A tryptophan on a loop of the target, a VOC domain-containing protein from Actinomycetota, lay against the first helix of an 82-residue minibinder. All structures and binding effects described here were predicted by computation, and none was observed in an experiment.

Target sequence: MTQQQTARIAMVTLDCAEVAPEAEFWSALLGWDVAASTEDYAMLTGPDGSPALGLGRVPDHQPPSWPDEGGRKQFHLDLAVDDLDAMTERASALGATLADPQPGETWRVLIDPAGHPFCLTDAANWS

Starting binder sequence: SKEERRAFRRQVAFFESAITDVYAQGGRNLEFPKELVESLRELIELLKNSEVSEEFKEEMLKQFEEDEKILEEFIKEVEARR

Here is the predicted structure of the unmutated complex.
């Protein structure tokens, strides 16, 4: 019996106007290492088996709005966390802002320093 | 079973992500949120008829029914603006 070949996600790359602040934010929030960093690109790595996070400089990067009238948002990261309120506070202290409006009360939409929306969700949803 | 509970919890994550996208698009597409409401109603019935514990059903219903309310209110508000 022949198994079907599949792929795995090895890295997701975010566009940003300035790599250093974005790398600092995500490295601190995730607790990940900055494996490579230049003015134009950074790569963050975490535990074995995790995809890497890339940060690519786009000098005239224009992030999506919230709500995204211009249709610039293509996708967002969902971060599974054990304590939603504590992680919201930590992300905010690191430089994220809370999106307004919030769609619901049992997860959080935040905006990273480059302007990308991302979500915090209960880790039990991904157990 | 553990597998059934995991499947329902994955549906919580799905609707969270989908509702986030509905809010992000700001009412440009009302077809998608209306489809979500129908899917959510079907999911609620599946949960009610499942063999998971009553405690688990109560927990999941609270999430899914709130999601339905969120979507219905969003649709109503967007339609009122048109």
């Amino acid at each position: 019996m022949t198994q079907q070949q599949t792929a795995r996600i090895a890295m997701v790359t975010l566009d940003c106007a300035e790599v250093a602040p974005e790398a600092e934010f995500w490295s601190a929030l995730l607790g990940w290492d900055v494996a490579a960093s230049t003015e134009d690109y950074a790569m963050l790595t975490g535990p074995d088996g995790s995809p890497a996070l890339g940060l690519g400089r786009v000098p005239d990067h224009q992030p999506p709005s919230w709500p995204d009238e211009g249709g610039r948002k293509q996708f967002h990261l969902d971060l599974a966390v054990d304590d939603l309120d504590a992680m919201t506070e930590r992300a905010s202290a690191l430089g994220a802002t809370l999106a307004d409006p919030q769609p619901g009360e049992t997860w959080r939409v935040l905006i990273d320093p480059a302007g990308h929306p991302f979500c915090l969700t209960d880790a039990a949803n991904w157990s | 079973s553990k597998e059934e509970r995991r499947a329902f919890r994955r549906q919580v994550a799905f609707f969270e992500s989908a509702i986030t996208d509905v809010y992000a698009q700001g009412g440009r597409n009302l077809e998608f949120p209306k489809e979500l409401v129908e899917s959510l109603r079907e999911l609620i019935e599946l949960l009610k008829n499942s063999e998971v514990s009553e405690e688990f059903k109560e927990e999941m219903l609270k999430q899914f029914e709130e999601d339905e309310k969120i979507l219905e209110e969003f649709i109503k508000e967007v339609e009122a603006r048109r």

That tryptophan, W107, met binder residues E16, I19 and T20. A second target tryptophan, W66, met binder T20, Y23 and A24, while binder helix 3 rested on target P103 and T106. Each variant was made from the best design so far, called the template, and compared with it.

R9Y+R10V+T20G: predicted binding deteriorated sharply versus the template. Binder T20 had nestled among target W66, H76 and C119 and hydrogen-bonded to W107, while binder R10 had leaned on target W126 and R9 had only grazed the surface. The variant could not be placed reliably on the target. Glycine probably emptied the threonine's niche and loosened the helix, although the other edits may have contributed.

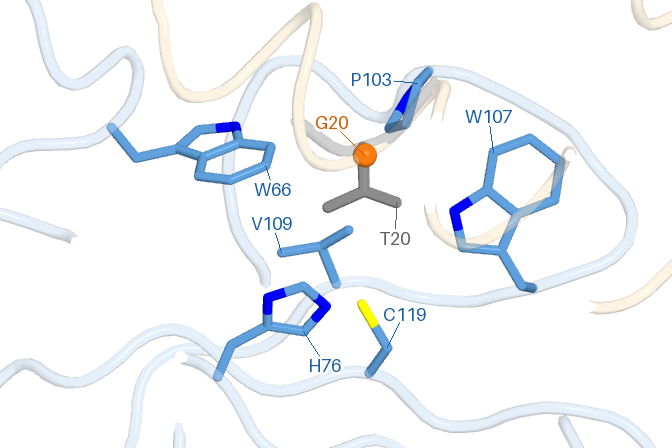
T20G is shown near target W66, H76, W107 and C119, with the old side chain in gray, the new residue in orange and target residues in blue. Each close-up shows one of several predicted models, with close polar atoms joined by dashes; only those that persist from model to model count as bonds in the text.

Modelled binding with R9H+T20I worsened greatly, again leaving no dependable structure of the complex. Isoleucine kept threonine's branched shape but added bulk and removed the hydroxyl, suggesting that nonpolar packing could not replace the hydrogen bond to target W107. The effect of R9H was not separated.

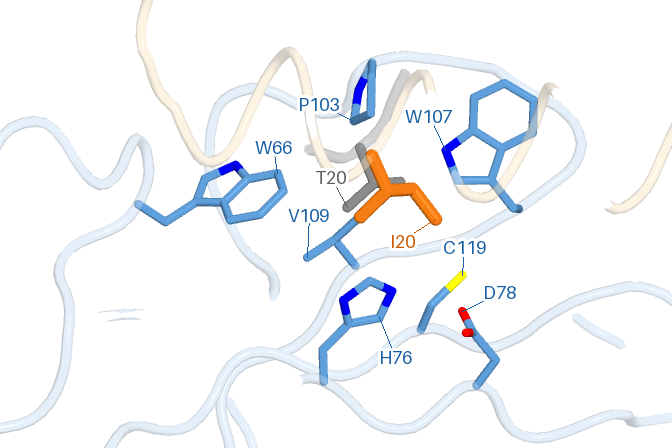
T20I is shown among target W66, H76, D78, W107 and C119.

Predicted affinity for the E16R+I19M+A24L variant went down, and its position on the target became uncertain. Binder E16 had hydrogen-bonded to target T121 and N125 and, with I19, had covered W107. Binder A24 had sat against target W66 and K73, close enough for a backbone-to-backbone hydrogen bond with D68. Leucine may have crowded that approach, or the charge reversal at position 16 may have upset its polar contacts.

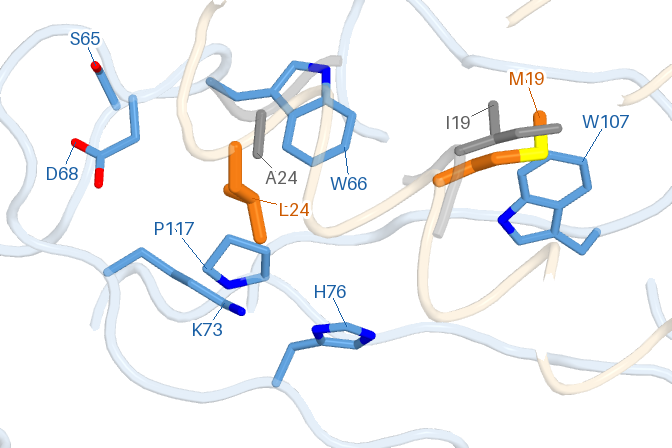
A24L and I19M are shown with target W66, D68, K73 and W107.

Relative to the template, R28K+Q63K was predicted to bind about the same, and it was not adopted. In the binder loop, K28 hydrogen-bonded to the backbone of target D68 and E69, where arginine had reached only D68. On helix 3, K63 lost glutamine's hydrogen bond and most of its packing with target T106. The gain and loss may have cancelled.

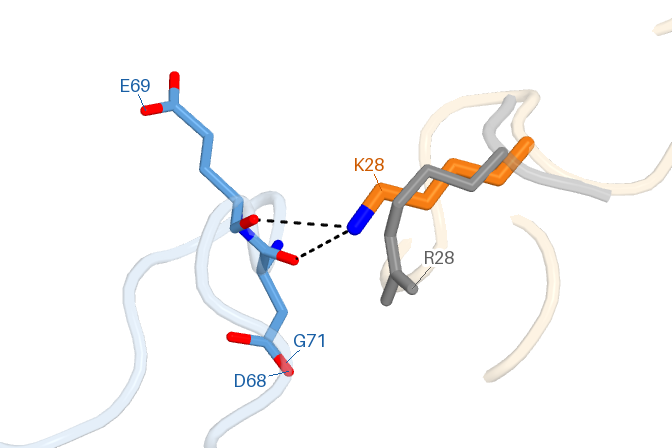
R28K is shown beside target D68, E69 and G71.

When Y23L+A24M was introduced into the template, computed binding was weakened. The ring of binder Y23 had lain against target W66, P101 and P103, and both tryptophan and proline make good partners for an aromatic face. No convincing complex emerged, but losing the ring and crowding position 24 were both plausible causes.

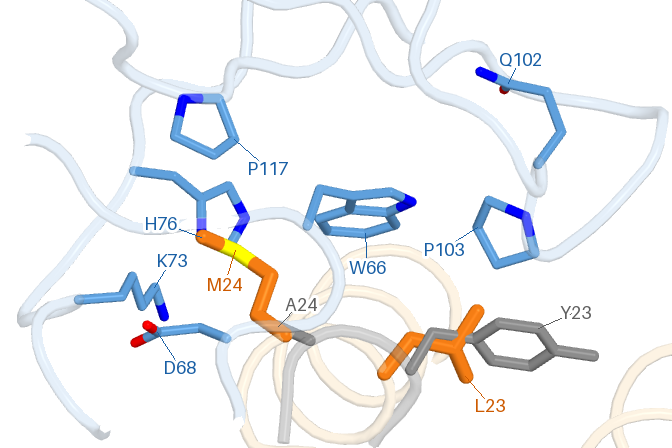
Y23L and A24M are shown near target W66, D68, K73 and P103.

V12T+Y23D: expected binding fell below that of the template, with no trustworthy placement. Binder V12 had touched target N125. The more drastic chemical change was at position 23, where a short, charged aspartate probably suited the nonpolar rings of the target poorly.

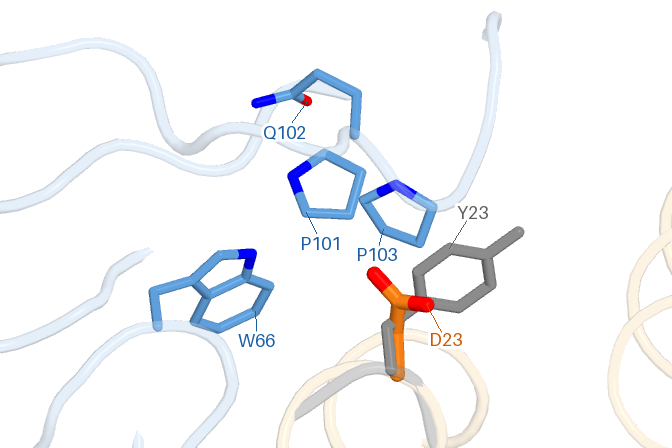
Y23D is shown with target W66, P101, Q102 and P103.

Predicted binding with S17Y+T20F worsened. Binder S17 had only brushed target H76 and D78, and T20 had occupied the adjacent niche. The new contacts could not be established, but two aromatic rings may have held the helix away from a surface that had accommodated small side chains.

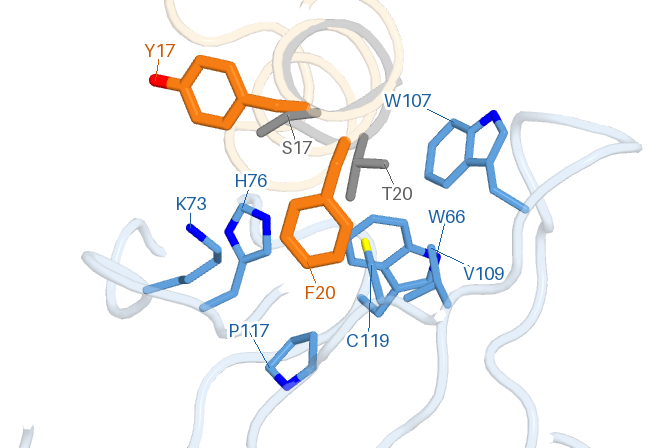
S17Y and T20F are shown among target W66, H76, W107 and C119.

Computed affinity for the E16W+A24Y variant went down, and no reliable binding arrangement was found. Tryptophan was unlikely to reproduce glutamate's hydrogen bonds to target T121 and N125. Tyrosine, like leucine and methionine before it, may have been too large for the space beside target W66 and K73.

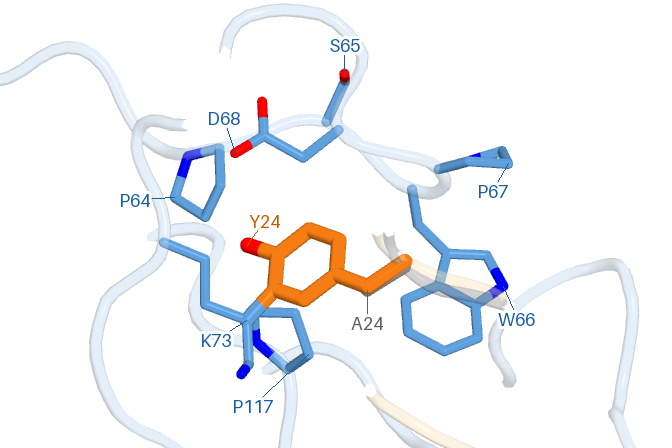
A24Y is shown near target W66, P67, D68 and K73.

Relative to the template, R6K+E16D+Y23E was predicted to bind worse, and its contacts remained unresolved. Binder R6 had hydrogen-bonded to the backbone of target S127. Shorter side chains at positions 6 and 16 may have missed their partners, while position 23 again offered a charge to a largely nonpolar patch.

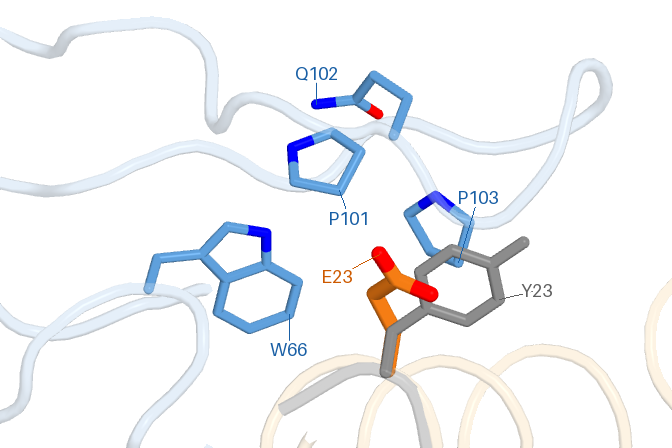
Y23E is shown with target W66, P101, Q102 and P103.

When D21E+A24S was introduced, modelled binding was left essentially unchanged, and the template was retained. Binder E21 preserved the salt bridge to target K73, and S24 preserved alanine's packing and backbone hydrogen bond, consistent with a preference for small residues there. Elsewhere, binder R10 lost its packing on target W126, and binder E16 its hydrogen bond to target N125, at no evident net cost.

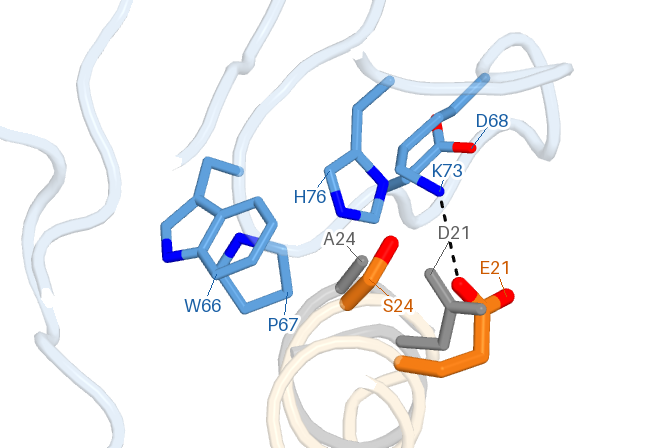
D21E and A24S are shown beside target W66, D68, K73 and H76.

A13E+S17A: predicted binding deteriorated versus the template. Binder A13 had simply rested on target W126, whereas E13 packed against and hydrogen-bonded to T121, N125 and W126. Meanwhile binder E16 lost its bond to target N125, and A17 only skimmed target H76. The added contacts did not explain the decline, though neighboring glutamates may have repelled each other or been costly to strip of water.

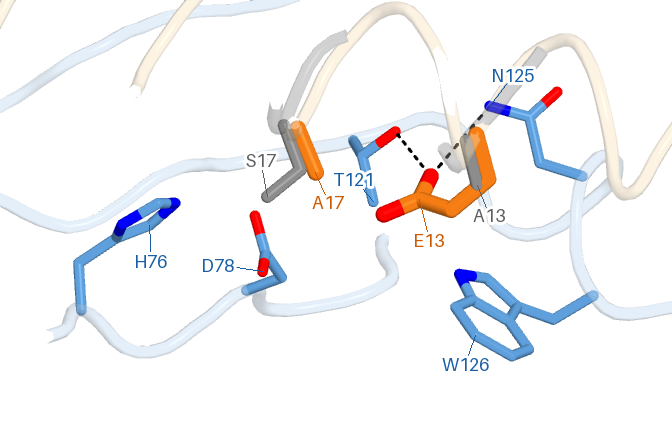
A13E and S17A are shown with target H76, D78, T121, N125 and W126.

Predicted affinity for the A13G+E16Q variant went up, and it became the template. Binder Q16 kept the contacts with target W107, T121 and N125 and added hydrogen bonds to the side chain and backbone of T106, plausibly because an amide can donate as well as accept. G13 made little contact but may have let the helix settle, since binder S17 now hydrogen-bonded to target H76 and D78. The bond to the backbone of target S127 passed from binder R6 to R10. Neither edit was tested alone.

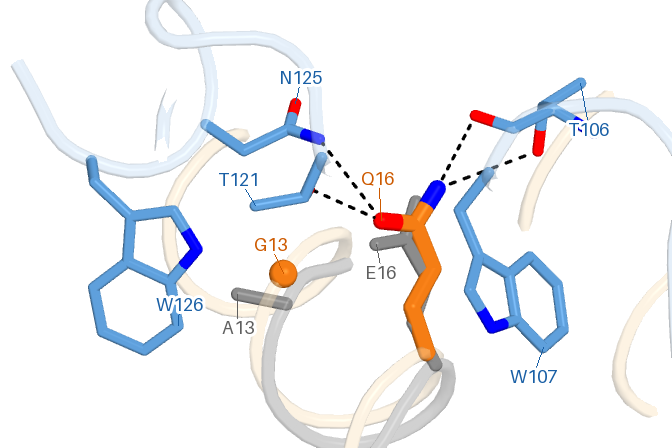
A13G and E16Q are shown among target T106, W107, T121, N125 and W126.

Relative to the new template, R9L+S17H+D21L was predicted to bind far worse and could not be positioned with confidence. In the template, binder R9 had packed against target A124, S17 had bonded to target H76 and D78, and D21 had engaged target K73 and H76. Leucine could not supply the salt bridge and histidine was much larger than serine, so this polar network probably came apart.

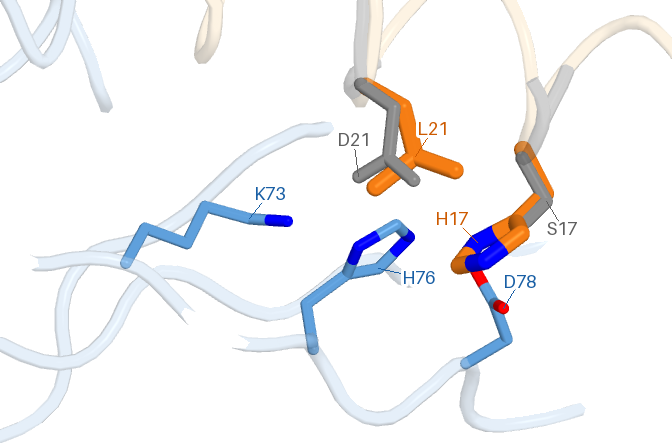
S17H and D21L are shown near target K73, H76 and D78, with the variant laid onto the template's pose.

When V12I+Y23F was introduced, computed binding was improved, and both edits were carried forward. Binder I12 still touched target N125, and F23 still lay against target W66, P101 and P103. The unchanged partners left the gain unexplained, although slightly more hydrophobic side chains may have been easier to bury.

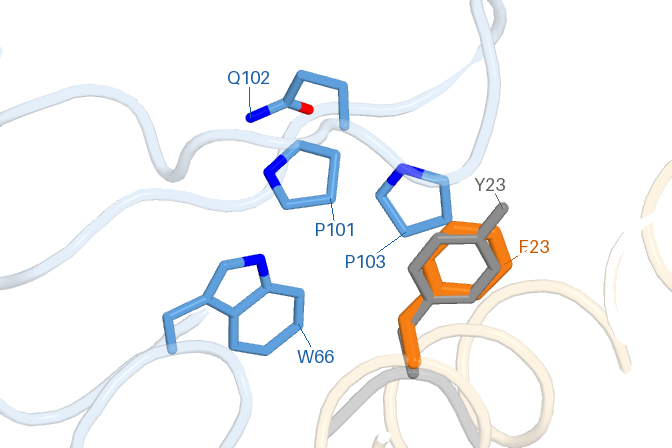
Y23F is shown with target W66, P101, Q102 and P103.

E4L+E66Y+K69E: predicted binding improved over the template, and all three edits were kept. None of these binder positions had made steady contact with the target. Afterward, binder Y66 on helix 3 packed against target G104 and hydrogen-bonded to the backbone of E105. Glycine leaves the backbone accessible to a flat ring, making the tyrosine the likeliest contributor, but the other edits could have acted through the binder's own fold or charge.

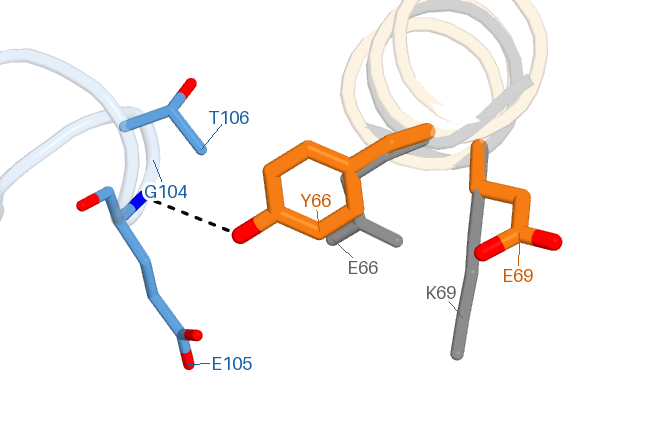
Binder edits E66Y and K69E are shown with target G104, E105 and T106.

Modelled binding with R10V+D67P worsened greatly. Binder position 10 lost a faint contact with target S127, position 67 lost one with target W107, and binder Y66 gained packing on target E105. Such small shifts hardly accounted for the drop. Proline may have destabilized helix 3, although R10V, now present in two much poorer variants, could not be excluded.

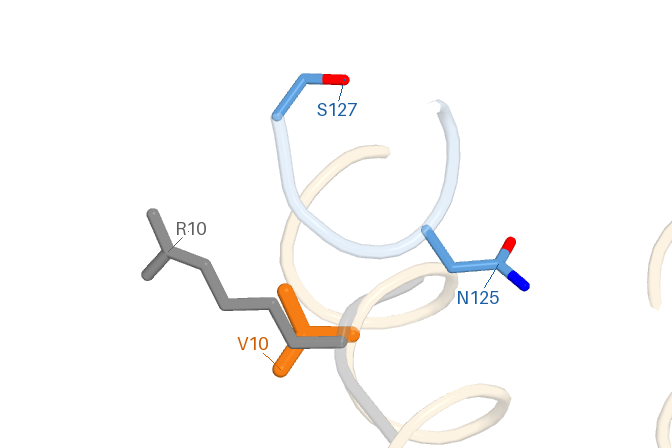
R10V is shown near target N125 and S127.

Predicted affinity for the Q16H+I19L+D21P variant went down steeply, and no credible complex was obtained. Binder Q16 had hydrogen-bonded to target T106 and T121 and, with I19, had packed against W107. Histidine and leucine may have fitted these partners less well, while proline removed the carboxylate that had engaged target K73 and H76 and probably distorted helix 1.

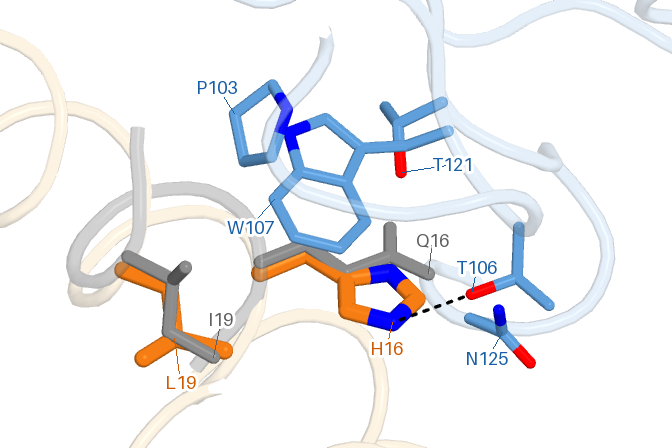
Q16H and I19L are shown among target P103, T106, W107, T121 and N125.

The best design overall carried E4L+V12I+A13G+E16Q+Y23F+E66Y+K69E and was predicted to bind far better than the starting design, with a confidently modelled interface.

Final binder sequence: SKELRRAFRRQIGFFQSAITDVFAQGGRNLEFPKELVESLRELIELLKNSEVSEEFKEEMLKQFEYDEEILEEFIKEVEARR

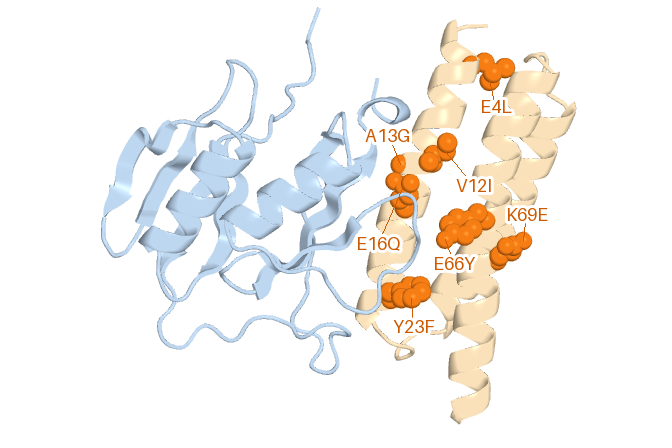
The whole final complex is shown with the target in pale blue, the binder in pale orange and the side chains that differ from the start as orange spheres.

The predictions favored a binder whose first helix lay closely across target W66 and W107. Its polar core consisted of glutamine at 16 for target T106 and T121, serine at 17 for H76 and D78, threonine at 20 for the niche beside W107, and an acidic residue at 21 for K73. Packing came from isoleucines at binder positions 12 and 19 and an aromatic ring at 23, with small residues at 13 and 24. At the edges, a basic residue at binder position 28 reached the backbone of target D68, while binder Y66 and I70 covered the target loop around P103 and G104.

The predictions disfavored variants with bulky residues at binder positions 17 or 24, replacements for T20, nonaromatic residues at 23, glutamate at 13, anything tried at 16 other than glutamate or glutamine, or proline within a contacting helix. Because the edits always came in groups, each of these preferences remained an inference.